The target was a bacterial RidA family protein.

Target sequence: MKKQLIHSVDATNLGLLGSRGLRAECYRLGNFVYMTGQTGITLDGRFDTAGDPAGQARQACENIRTLMEMAGGSMSDVVKLTVYVTDLKHREAAYPVIRTFFEGNVRPCQTGIVAGLAREDLLIEIDAWGFIDDPD

Starting minibinder sequence: DDDDKLRVLRQTPKRLELQRGNVRTVFIIRREPADGNIYLVIYIQRTDNGASTITEYVYLLMKADQ

Modelled complex:
């Protein structure tokens, strides 16, 4: 099983507690895709969705889609989501948005958790696991 | 040198991946389930000192027949 680094960042400037230096955002491990939990922070470090849990969920899913596609797959190859929200009301805003990224497919396995996140203005974080059947 | 040459990393009917120096470019044909449309998605990934940035461009290629 070969390890392929798909995306990495210099975490020093992301404002995340305890994060410094070069860090992987996404690996492909043979057919599996692993990634850092995604938030409303874009893959190039912008954050435009403060106070907007639906917007943060959309950005997190767009990040996941980008990473899956950079890894050689698609959003249909996501098999598991873990959705962290800082408050249960954010789940109500987030889940309809998340659902739109998986329409027409069996939705991935999903866990929802209420938890604190690495920055006070982050309301949503989404872990994703992928498996790419790669007949191409 | 070899860094200046364009290399094809992968090519399928729906995907083209190119590398030139520290820049990887990925062209993807994506059918969006929510609207049925076909999009061209272009990712440009530049890697500097082990960290990368990814820029996305999305173009409508074909509207769904409705």
């Amino acid at each position: 099983m070969k390890k392929q680094l798909i995306h990495s960042v210099d975490a020093t400037n992301l404002g995340l507690l305890g994060s410094r230096g070069l860090r992987a955002e996404c690996y492909r491990l043979g057919n599996f895709v692993y990634m850092t939990g995604q938030t409303g922070i874009t893959l190039d470090g912008r954050f435009d969705t403060a106070g907007d849990p639906a917007g943060q969920a959309r950005q997190a899913c767009e990040n996941i889609r980008t990473l899956m596609e950079m890894a050689g797959g698609s959003m249909s190859d996501v098999v598991k989501l873990t959705v962290y929200v800082t408050d249960l009301k954010h789940r109500e805003a987030a889940y309809p948005v998340i659902r739109t990224f998986f329409e027409g497919n069996v939705r991935p396995c999903q866990t929802g958790i209420v938890a604190g996140l690495a920055r006070e203005d982050l309301l949503i974080e989404i872990d994703a696991w992928g498996f790419i059947d790669d007949p191409d | 040198d070899d860094d200046d040459k364009l290399r094809v990393l992968r090519q399928t009917p729906k995907r083209l991946e190119l590398q030139r120096g520290n820049v990887r470019t990925v062209f993807i044909i994506r059918r969006e389930p929510a609207d049925g449309n076909i999009y061209l998605v272009i990712y440009i990934q530049r890697t500097d000192n082990g960290a990368s940035t990814i820029t996305e461009y999305v173009y409508l290629l074909m509207k769904a027949d409705q």

All structures and outcomes here came from computation, so they reflect predicted interfaces rather than measured affinities.

## Design 1

The first design combined T12Y, R30D and Q45Y. Binder Thr12 had rested against target Asp136, Arg30 had formed a salt bridge with target Glu69, and Gln45 had touched target Met70 and hydrogen-bonded to the Ile6 backbone. The modelled interface deteriorated sharply. No reliable placement emerged, though an aspartate facing Glu69 plausibly turned attraction into repulsion. The starting design remained the incumbent.

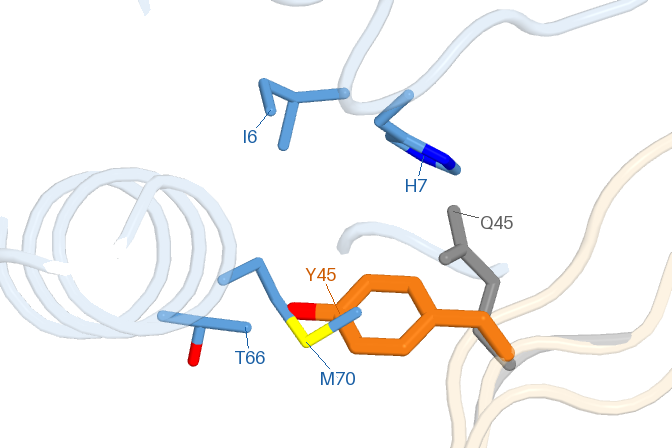
Q45Y laid onto the earlier pose near target Ile6, His7 and Met70, with the old side chain gray, the new orange and target residues blue. The close-ups each come from a single predicted structure, whose polar contacts are dashed; a bond that most other predictions lack is treated as absent in the text.

## Design 2

S52M and I54L altered the binder's fifth strand. Ser52 had hydrogen-bonded to target His7 and paired backbones with Ser8, while Ile54 had touched target His7, Thr66 and Met70. The pair was predicted to be harmless, though no improvement, and was not kept. Met52 preserved the pairing and lay against target Leu5 and His7, and Leu54 retained isoleucine's partners. Losses elsewhere may have offset any gain.

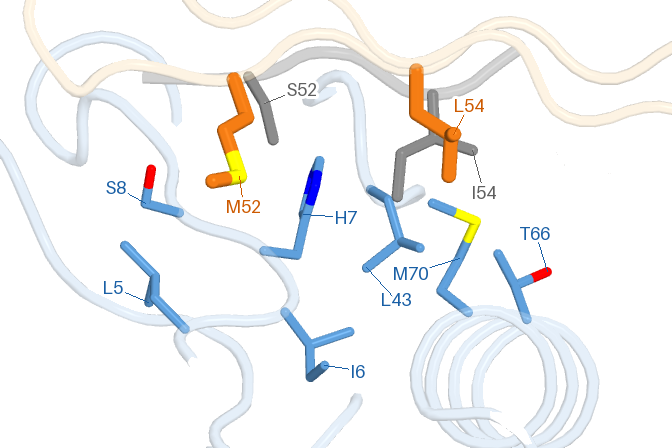
S52M and I54L near target Leu5, His7, Ser8 and Met70.

## Design 3

Next came R10M and R15Q. Binder Arg10 had made salt bridges to target Asp134 and Asp136, and Arg15 had hydrogen-bonded to the backbone of the target's helical Glu69 and Met70. This design was expected to be a weaker binder and was dropped. Both new residues touched target Gly72, but the salt bridges and the bond to Met70 vanished, a likely cost.

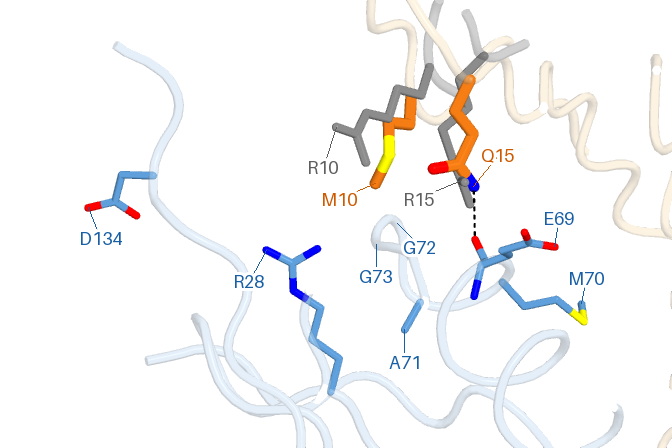
R10M and R15Q near target Glu69, Met70, Gly72 and Asp134.

## Design 4

I28N and Y43V changed neighbouring binder strands. Ile28 had leaned on target Glu69, while Tyr43 had covered target Thr66, Glu69 and Met70 and hydrogen-bonded to Glu69. The changes were expected to hurt badly and were discarded. Asn28 only grazed Glu69, and Val43 no longer reached it, suggesting that this helix needed fuller coverage.

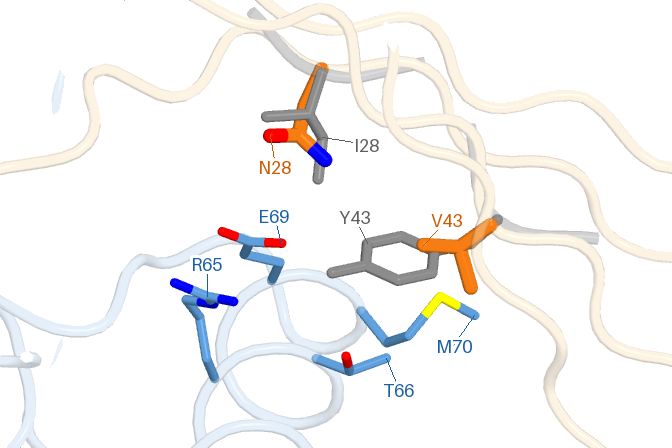
I28N and Y43V facing target Thr66, Glu69 and Met70.

## Design 5

R15W, A51N and T53E came together. Binder Arg15 had bonded to the backbone at the target helix's end, Ala51 had touched target Val9, and Thr53 had brushed target His7. The modelled interface deteriorated, and the incumbent stayed. Asn51 added a bond to the target Asp10 backbone, but Glu53 found no steady partner. Trp15 touched Gly72 without arginine's hydrogen bonds, perhaps gaining too little in exchange.

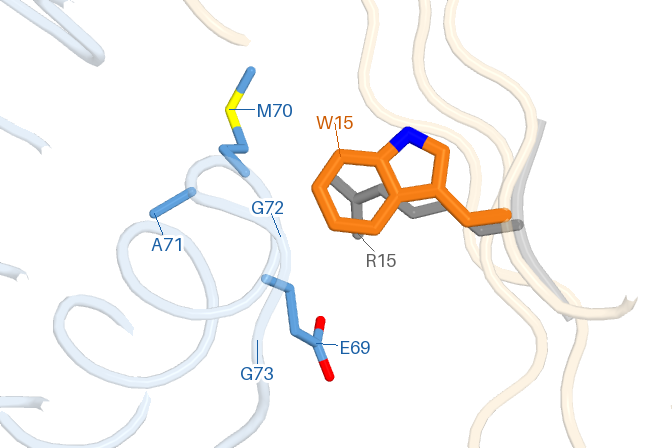
R15W beside target Glu69, Met70 and Gly72.

## Design 6

R15Y and R30S replaced binder arginines that had engaged the target helix, Arg15 through its backbone and Arg30 through Arg65 and Glu69. The result was expected to be a much weaker binder and was set aside. The complex could not be modelled reliably, but serine lacked the reach and charge for the Glu69 salt bridge, one possible cause.

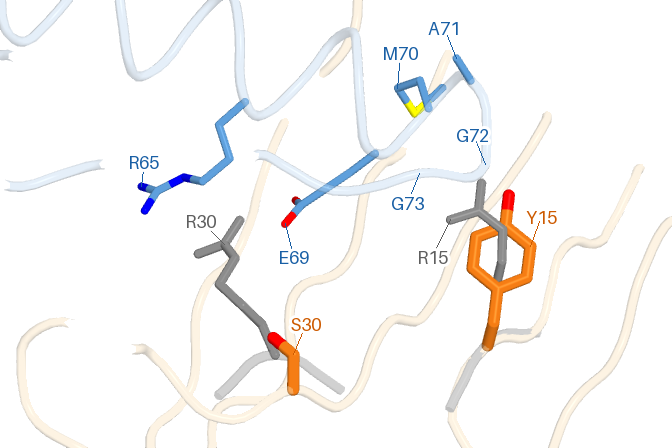
R15Y and R30S laid onto the earlier pose near target Arg65, Glu69 and Met70.

## Design 7

This design carried Y43R, A51K and S52Q. Binder Tyr43 had lain across the target helix, Ala51 against target Val9, and Ser52 along target His7 and Ser8. Together they were predicted to be very harmful, and none was kept. The binder's position became uncertain. Although arginine could complement Glu69, it may have been a poor substitute for a ring over Thr66 and Met70.

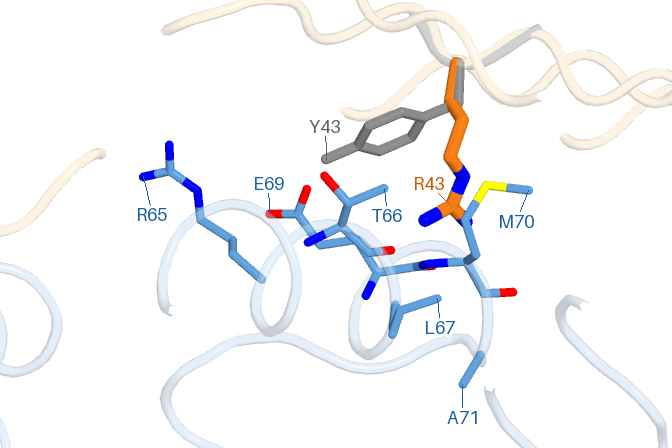
Y43R laid onto the earlier pose near target Thr66, Glu69 and Met70.

## Design 8

E32Y and Y43W changed binder Glu32, which had formed a salt bridge with target Arg65, and Tyr43, which had hydrogen-bonded to target Glu69. The modelled interface deteriorated severely, leaving the incumbent in place. No dependable structure showed why. Tyr32 lacked the charge for Arg65, and tryptophan, though aromatic, lacked tyrosine's shape and hydroxyl.

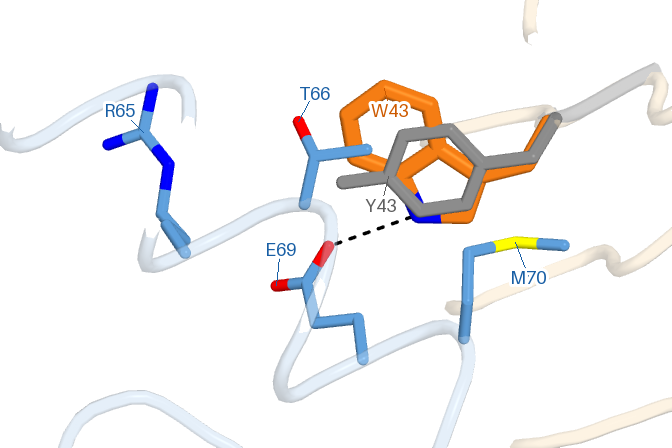
Y43W near target Arg65, Thr66, Glu69 and Met70.

## Design 9

I28V was paired with S52M. Binder Ile28 had touched target Glu69, and Ser52 had bonded to target His7 and Ser8. The pair was expected to help, and this design became the incumbent. Val28 still met Glu69, while Met52 kept the backbone pairing and added nonpolar contact with Leu5 and His7. Binder Gln45 also gained a bond to His7. Since S52M had brought no net gain alongside I54L, the credit could not go to methionine alone.

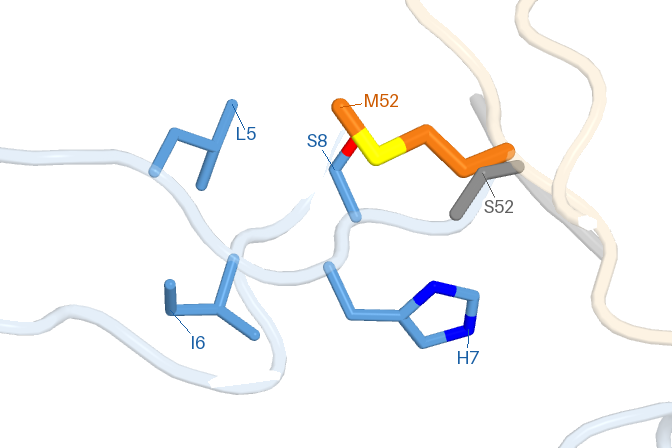
S52M beside target Leu5, His7 and Ser8.

## Design 10

V28L, G50R and M52R followed. Binder Val28 had touched target Glu69, the backbone of loop residue Gly50 had bonded to target Ser8, and Met52 had covered target Leu5 and His7. A far weaker binder was expected, so all were dropped. With no trustworthy placement the cause stayed unclear, though the arginines may have crowded the paired backbones.

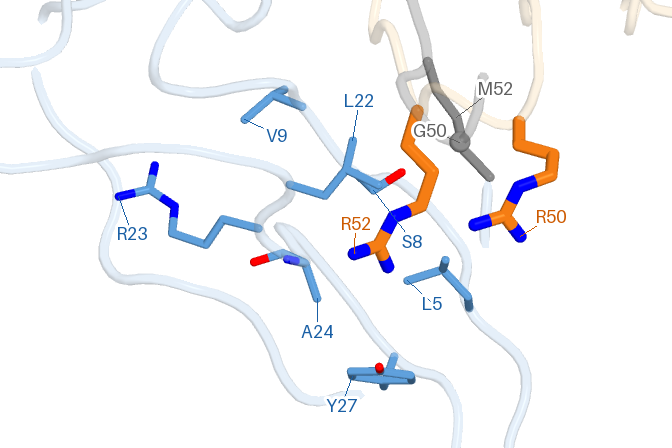
G50R and M52R laid onto the earlier pose near target Leu5, Ser8 and Leu22.

## Design 11

The changes here were E32R, N49Q and M52F. Binder Glu32 had paired with target Arg65, Asn49 had skimmed target Leu22, and Met52 had lain on target Leu5 and His7. They were expected to hurt greatly and were not retained. The model settled on no convincing arrangement, but reversing the charge opposite Arg65 probably introduced repulsion.

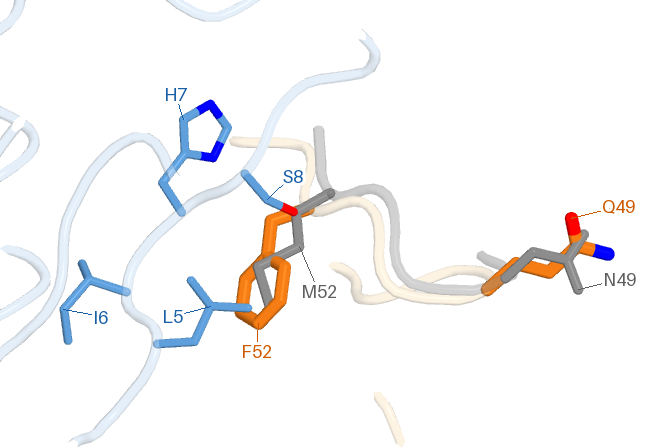
M52F and N49Q with target Leu5, His7 and Ser8.

## Design 12

This design combined R15L, E17I and I54L. In the incumbent, binder Arg15 had touched target Gly72 and bonded to the Glu69 backbone, Glu17 had lacked a steady partner, and Ile54 had met target His7, Thr66 and Met70. The modelled interface improved, making this the new incumbent.

Leu15 settled against Glu69 and Gly72, Ile17 lightly brushed the same patch, and Leu54 kept only Met70. Binder Arg10 gained a bond to the Gly72 backbone and a salt bridge to Asp134, although Met52 lost its backbone pairing. Aliphatic side chains, and the removal of a negative charge near Glu69, may have suited the helix end, but no change was tested alone.

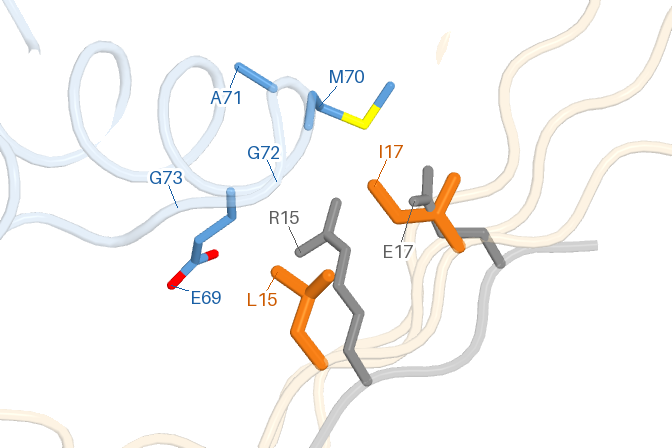
R15L and E17I near target Glu69, Met70 and Gly72.

## Design 13

V26L, M52L and L54W came next. Binder Val26 and Leu54 had both touched target Met70, and Met52 had spanned target Leu5, His7 and Ser8. The combination was predicted to be highly harmful and was abandoned. The binder shifted: Leu52 met Ile6 instead, Trp54 reached His7 and Leu43, and Arg10 lost Gly72. Extra bulk around Met70 may have displaced the sheet.

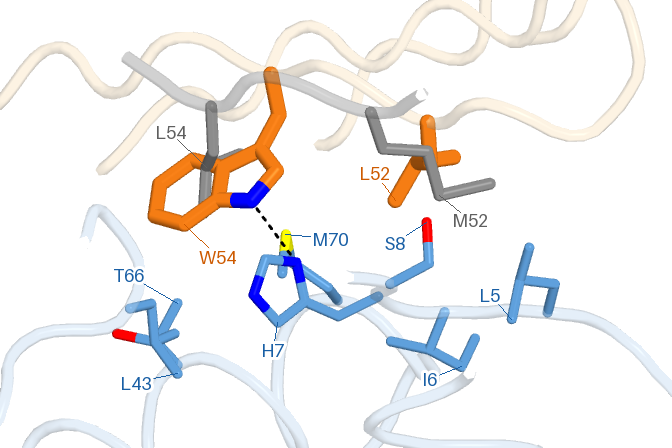
M52L and L54W near target Ile6, His7, Leu43 and Met70.

## Design 14

L9I and M52N changed binder Leu9, which had grazed target Asp136, and Met52, which had covered target Leu5, His7 and Ser8. This design was expected to be a weaker binder, and the incumbent held. Ile9 made no steady contact. Asn52 hydrogen-bonded to the Ser8 backbone but left Leu5, suggesting that polar bonds did not repay the lost nonpolar contact.

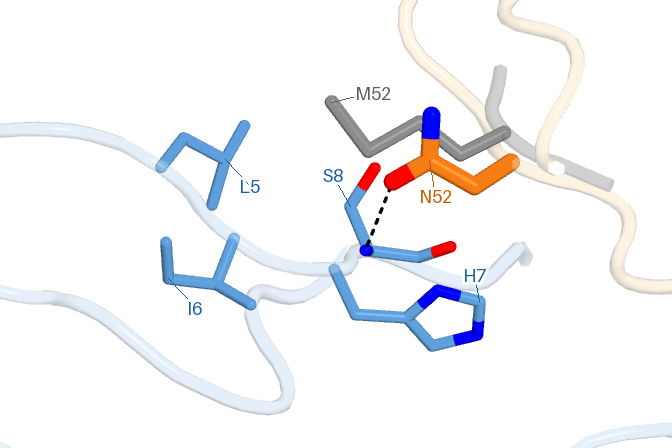
M52N beside target Leu5, His7 and Ser8.

## Design 15

P33D, Q45M and A51Y were introduced together. Binder loop residue Pro33 had rested on target Thr100 and Phe101, Gln45 had bonded to target His7 and the Ile6 backbone, and Ala51 had brushed target Leu22. The modelled interface deteriorated greatly, so none was kept. Tyr51 reached target Asp10 and Leu22, but Met45 touched Ile6 and Met70 without hydrogen bonding, and Asp33 sat near target Glu103. Lost bonds and repulsion probably outweighed the added contact.

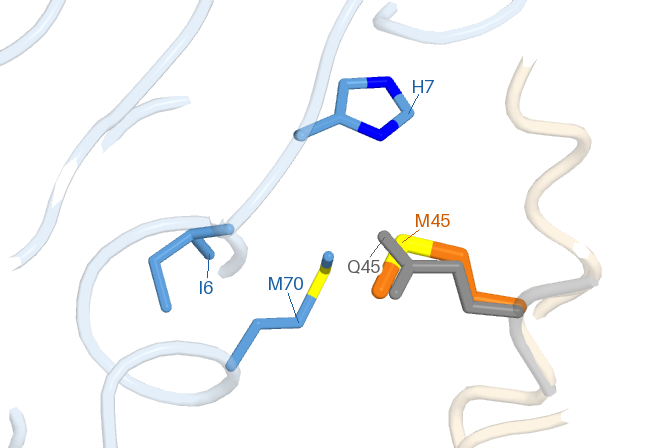
Q45M beside target Ile6, His7 and Met70.

## Design 16

V28I, E32L and L54S changed binder residues facing the target helix: Val28 had touched Glu69, Glu32 had paired with Arg65, and Leu54 had met Met70. The set was expected to hurt considerably and was discarded. No credible placement resulted. Isoleucine had been tolerated at position 28 earlier, so losing the salt bridge or the cover over Met70 seemed likelier causes.

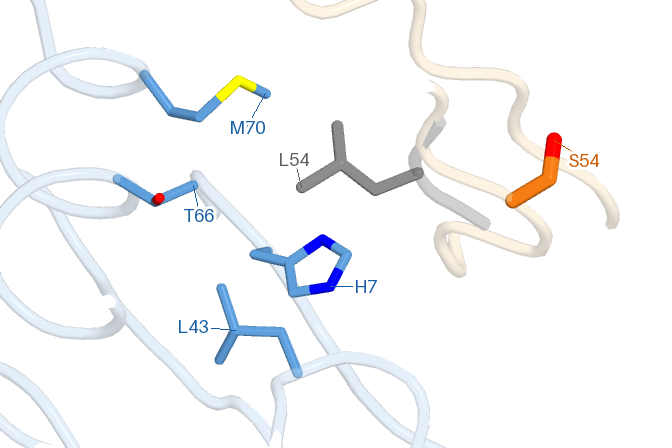
L54S laid onto the earlier pose near target His7, Thr66 and Met70.

## What the predictions favored

Design 12 was the best overall, carrying R15L, E17I, I28V, S52M and I54L. It had a confidently modelled interface and was expected to be a stronger binder than the start.

Final sequence: DDDDKLRVLRQTPKLLILQRGNVRTVFVIRREPADGNIYLVIYIQRTDNGAMTLTEYVYLLMKADQ

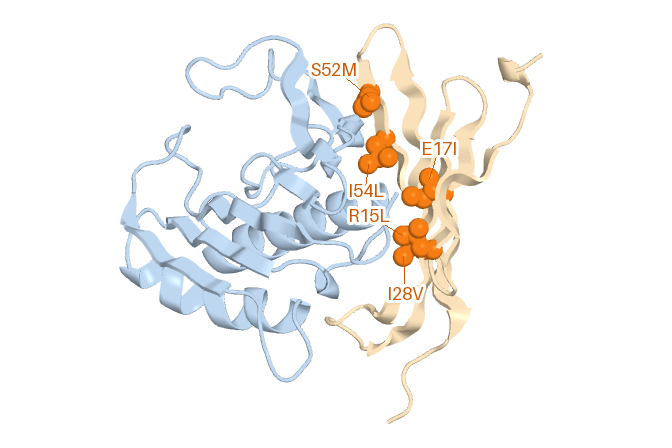
The final complex, with the target pale blue, the binder pale orange and changed side chains as orange spheres.

Because changes always came in groups, preferences at single positions remained inferences. Against the target helix, the predictions favored binder Tyr43, whose ring covered Thr66, Glu69 and Met70 and whose hydroxyl supplied hydrogen bonds. Around it they favored modest aliphatic side chains at positions 15, 17, 26, 28 and 54.

Along the target's Leu5 to Ser8 strand, they favored hydrogen bonding from binder Gln45 and the Gly50 backbone, with a flexible, nonpolar methionine at 52. They also favored complementary charges, with binder Arg10 facing target Asp134, Arg30 facing Glu69 and Glu32 facing Arg65, and kept Pro33 against target Thr100 and Phe101.

The changes to avoid, by these predictions, were removing or reversing those charges, replacing Tyr43 or Gln45, putting aromatic rings at 15, and making position 54 either very bulky or small and polar.